Side-chain changes in a minibinder against an Enterococcus BD-FAE-like protein

A phenylalanine on a helix of the target, a BD-FAE-like domain-containing protein from Enterococcus, meets every helix of the 69-residue starting minibinder. All structures and binding outcomes described here are computed predictions, with no experimental measurement behind them.

Target sequence: MFTKKISQILTDSSPIIEASIYTPENTTKEAIIYLHGGGLVFGQRDDLPHAYIEAFTNAGHPVITLDYLLAPEVKLPTILATLKQTLEKTIEILPSWGFSSDYALMGRSAGGYLAALLIKEGFTPKHLISFYGYYTLDVPAFRQPNPQYLVFPRVAPMEVEALIEQKPIVSGEMFKRYPIYLSGRQFGNWLPKILPSLRDVATFSLNEDTLNSFPPTIFVHSTQDSDVPYELSRMASTLVPTNQLITIEGNEHDFDRQATPETLNVYQAVITFLEEA

Starting binder sequence: MSPERERNAREMVKLFLKNAFRAFGRASPEEYRGLIEELLEIARKYHGSSPPEILRYLLKRVKEKLAEQ

That residue, target Phe175, lies near Met174, Tyr178 and Pro179. The target also offers a nonpolar loop segment at Phe152 and Pro153, and acidic side chains at Glu159 and Glu173. Each mutant is made from the current lead, initially the starting design, and compared with it.

Changing binder Leu55 to Ile, in helix 3, is expected to put the mutant far behind the current lead. Leu55 rests against target Phe152, whereas the mutant has no reliable modelled placement. Isoleucine is the same size but branches nearer the backbone, which suggests that shape matters here.

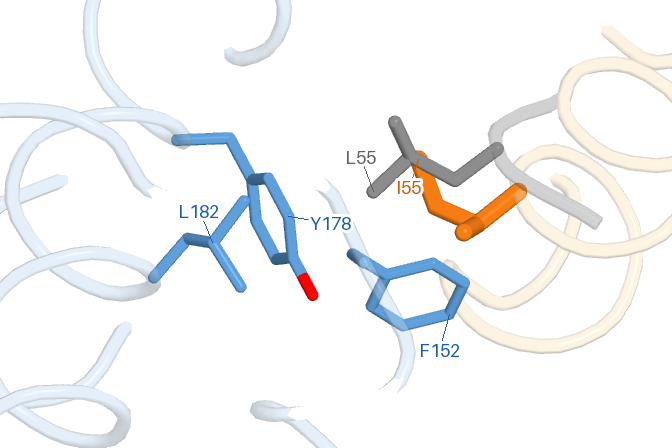
Binder Leu55 (gray) to Ile (orange), overlaid on the earlier pose, with target Phe152, Tyr178 and Leu182 in blue. Throughout, dashed lines are the polar contacts of just the one model drawn; the text counts only contacts that most of the models share.

After binder Leu15 to Arg, in helix 1, predicted affinity is far lower. Leucine lies against target Glu159 and Pro179, and with arginine the binding position becomes uncertain. Although arginine could in principle pair with the glutamate, the spot beside the proline seems to prefer a nonpolar group.

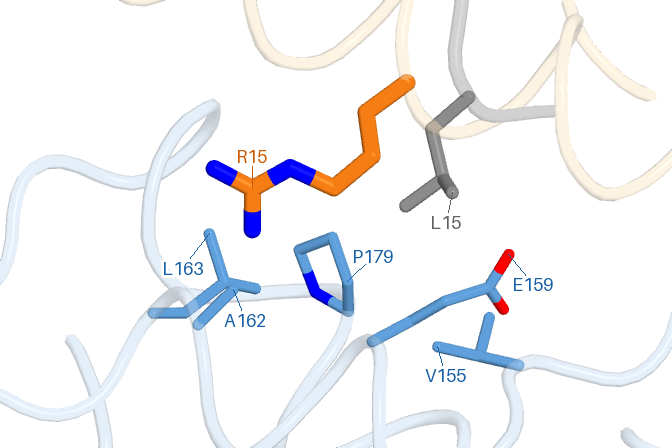
Binder Leu15 to Arg, overlaid on the earlier pose, near target Val155, Glu159 and Pro179.

Binder Leu55 to Ala gives a large decrease in computed binding, and no dependable complex emerges. A methyl group probably cannot reach target Phe152 as leucine does. Together with the isoleucine result, this points to a need for both the bulk and the shape of leucine.

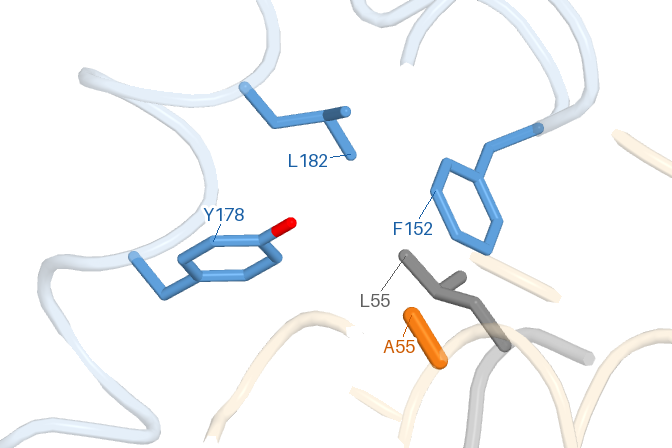
Binder Leu55 to Ala, with target Phe152, Tyr178 and Leu182.

The binder mutant Arg56 to Pro, in helix 3, is predicted to be strongly affinity-lowering. Arg56 leans on target Phe152, but the mutant cannot be placed with confidence. Losing the long side chain may be responsible, and proline, which lacks a backbone amide hydrogen, may also distort the helix.

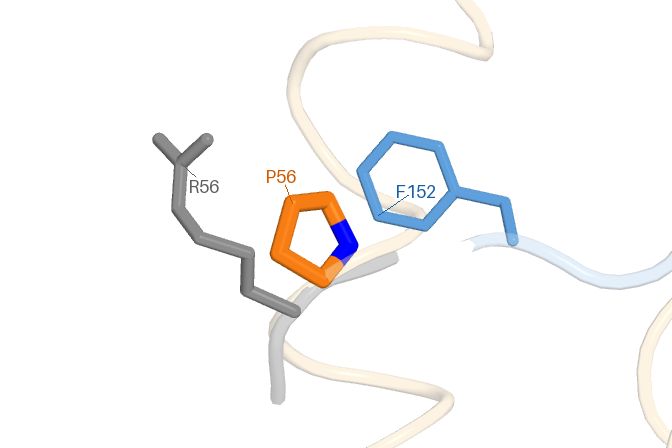
Binder Arg56 to Pro, overlaid on the earlier pose, beside target Phe152.

If binder Asn8 is changed to Lys, in helix 1, the design is expected to fall far behind the current lead. Asn8 hydrogen-bonds to target Glu173 and fits against Phe175 and Lys176. The mutant has no well-defined pose, perhaps because lysine is too long for that hydrogen bond and brings positive charge near target Lys176.

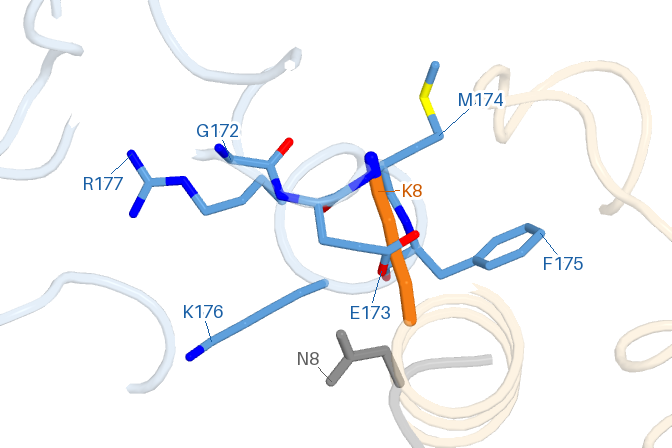
Binder Asn8 to Lys, overlaid on the earlier pose, near target Glu173, Phe175 and Lys176.

After binder Leu15 to Asn, modelled affinity is much lower. Leucine's contacts with target Glu159 and Pro179 give way to an uncertain arrangement. Asparagine is close to leucine in size but polar, so lost hydrophobic packing is a plausible explanation for both this mutant and the arginine one.

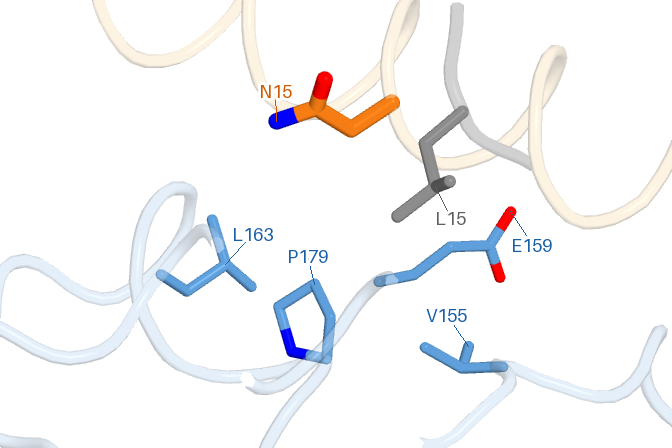
Binder Leu15 to Asn, overlaid on the earlier pose, near target Val155, Glu159 and Pro179.

For binder Arg61 to Tyr, in helix 3, the computed effect is a large decrease in binding. Neither side chain keeps a consistent contact with the target, yet the binder shifts and its Pro52 loses contact with target Tyr178. The effect appears indirect, and the contacts do not reveal its cause.

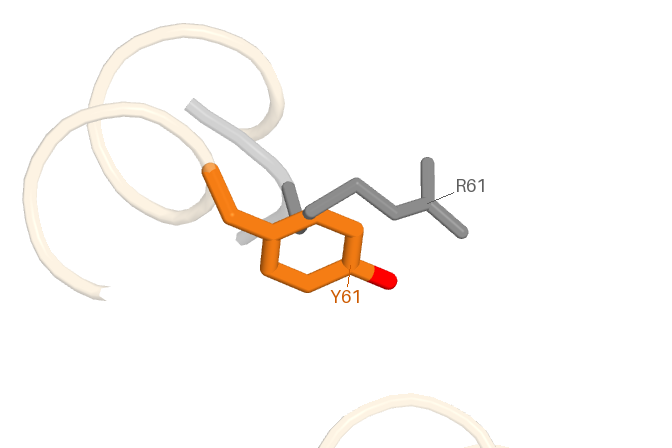
Binder Arg61 to Tyr, with the old binder overlaid on the new pose and no target residue near enough to draw.

Binder Ile54 to Glu, in helix 3, is modelled as sharply affinity-lowering. Ile54 presses against target Phe175, while the mutant finds no convincing position. Burying a carboxylate in place of this hydrocarbon probably costs favorable interactions with water and returns little.

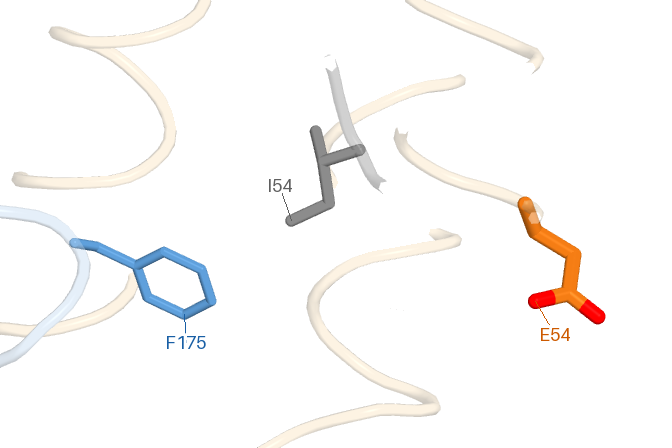
Binder Ile54 to Glu, overlaid on the earlier pose, beside target Phe175.

Changing binder Arg5 to Lys, in helix 1, is predicted to leave the design far behind the current lead. Arg5 forms a salt bridge with target Glu173 and lies against Phe175. Lysine keeps the charge but yields no reliable pose, so the reach or flat guanidinium group of arginine may matter in this design.

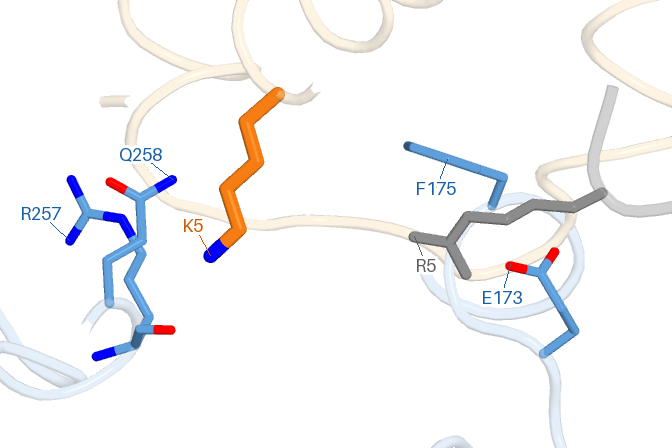
Binder Arg5 to Lys, overlaid on the earlier pose, near target Glu173, Phe175 and Arg257.

After binder Arg56 to Val, expected affinity is far lower. The complex, including the contact with target Phe152, is no longer predicted with confidence. Like proline, valine is short and poorly suited to helices, and either property could account for the loss.

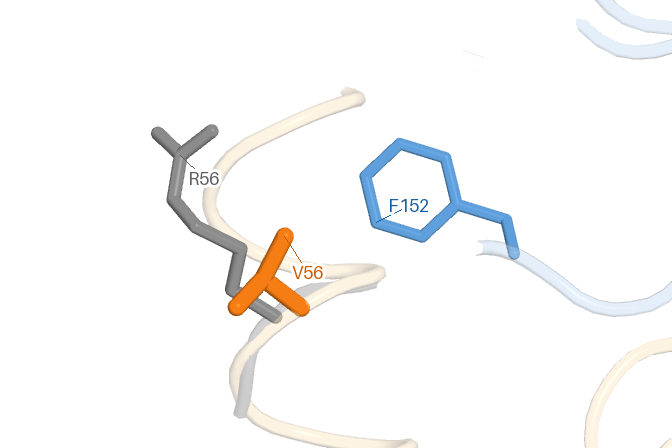
Binder Arg56 to Val, overlaid on the earlier pose, beside target Phe152.

Binder Ala9 to Glu, in helix 1, gives an increase in predicted binding, and this mutant becomes the current lead. Both side chains touch target Phe175 and no new salt bridge appears, so the contacts alone do not explain the gain. The methylene groups of glutamate may offer the ring more surface.

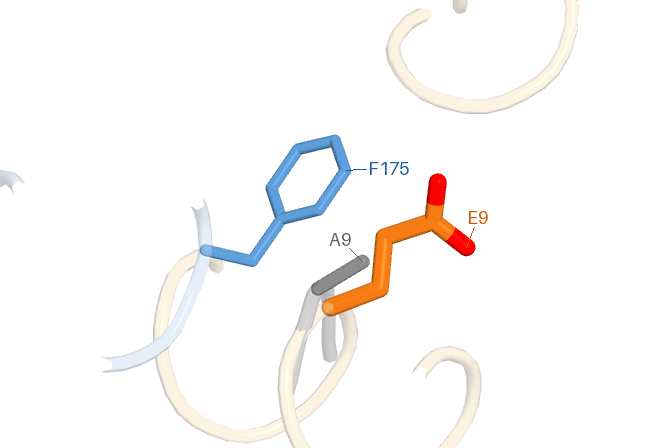
Binder Ala9 to Glu, with target Phe175.

The binder mutant Asn19 to Ser, in helix 1, is computed to be affinity-lowering. Asn19 hydrogen-bonds to target Glu159 and the backbone of Arg154, whereas serine only grazes target Pro153, Arg154 and Val155. Binder Leu15 gains contact with target Val155, apparently too little to offset the lost bonds. The current lead keeps Asn19.

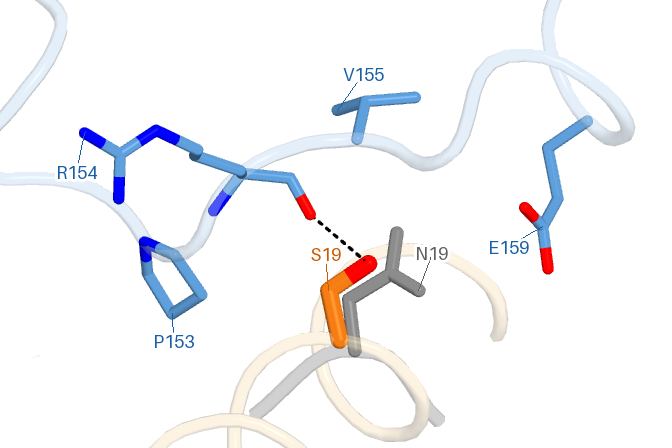
Binder Asn19 to Ser, with target Pro153, Arg154, Val155 and Glu159.

If binder Arg56 is changed to Phe, the design is expected to trail the current lead by a wide margin. No trustworthy pose shows the new ring taking over arginine's contact with target Phe152. Since proline and valine also fare badly, the position may need arginine's flexible length or its charge.

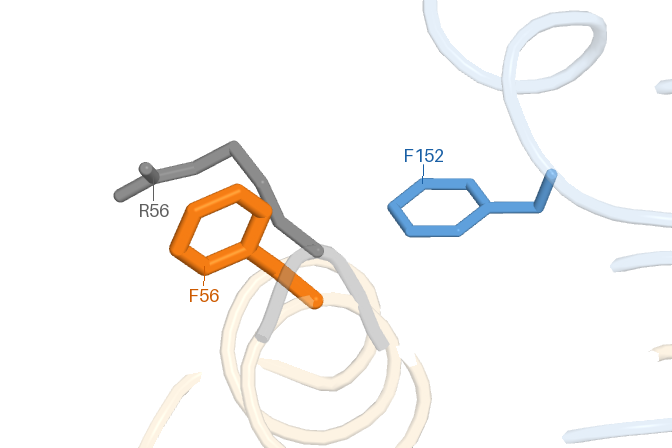
Binder Arg56 to Phe, with target Phe152.

After binder Met12 to Phe, in helix 1, predicted affinity is higher, and the mutant, which retains Glu9, becomes the current lead. Methionine contacts target Phe175, while phenylalanine also reaches Pro179, probably filling this nonpolar patch more fully. Elsewhere, binder Ala43 regains the contact with target Phe175 seen in the starting design, binder Arg5 leaves that ring, and binder Pro52 parts from target Tyr178.

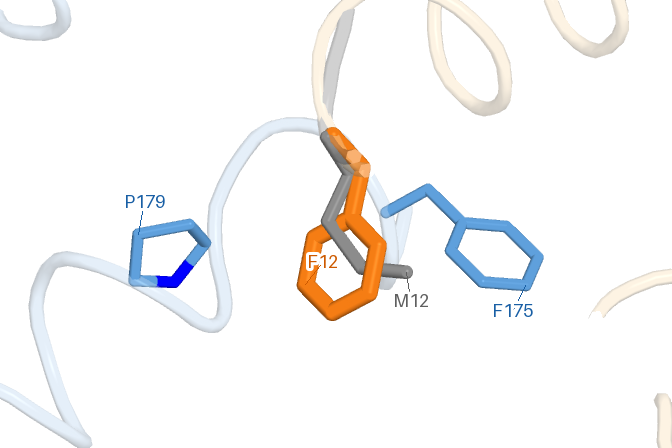
Binder Met12 to Phe, with target Phe175 and Pro179.

The best design overall carries Ala9 to Glu and Met12 to Phe. It is predicted to bind far better than the starting design, and its interface is modelled with confidence.

Final binder sequence: MSPERERNEREFVKLFLKNAFRAFGRASPEEYRGLIEELLEIARKYHGSSPPEILRYLLKRVKEKLAEQ

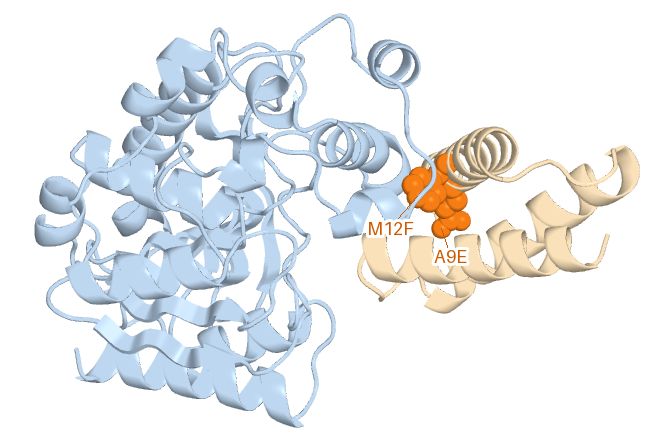
The final complex, with the target in pale blue, the binder in pale orange and the changed binder side chains, Glu9 and Phe12, as orange spheres.

The predictions favor a binder that surrounds target Phe175, here with Asn8, Glu9, Phe12, Ala43 and Ile54. Binder position 12 suits an aromatic ring that extends to target Pro179, and position 15 a nonpolar side chain beside the same proline. Charge near target Phe175 depends on location: glutamate is favored at binder position 9 and strongly disfavored at 54. Against target Phe152, the preferred binder residues are Leu55 and Arg56. Binder Phe16, Ala20 and Leu59 cover target Pro153, and binder Pro51 meets target Met174 and Tyr178, although no mutant tests these positions.

For polar contacts, the predictions favor short amides, with binder Asn8 bonding to target Glu173 and binder Asn19 to target Glu159 and the Arg154 backbone. Binder Lys18 and Arg22, also untested, form salt bridges with target Glu159. The computed results argue against polar residues at binder position 15, shorter or beta-branched ones at 55, proline, valine or phenylalanine at 56, lysine at 5 or 8, serine at 19, and tyrosine at 61, even though that position lies outside the interface.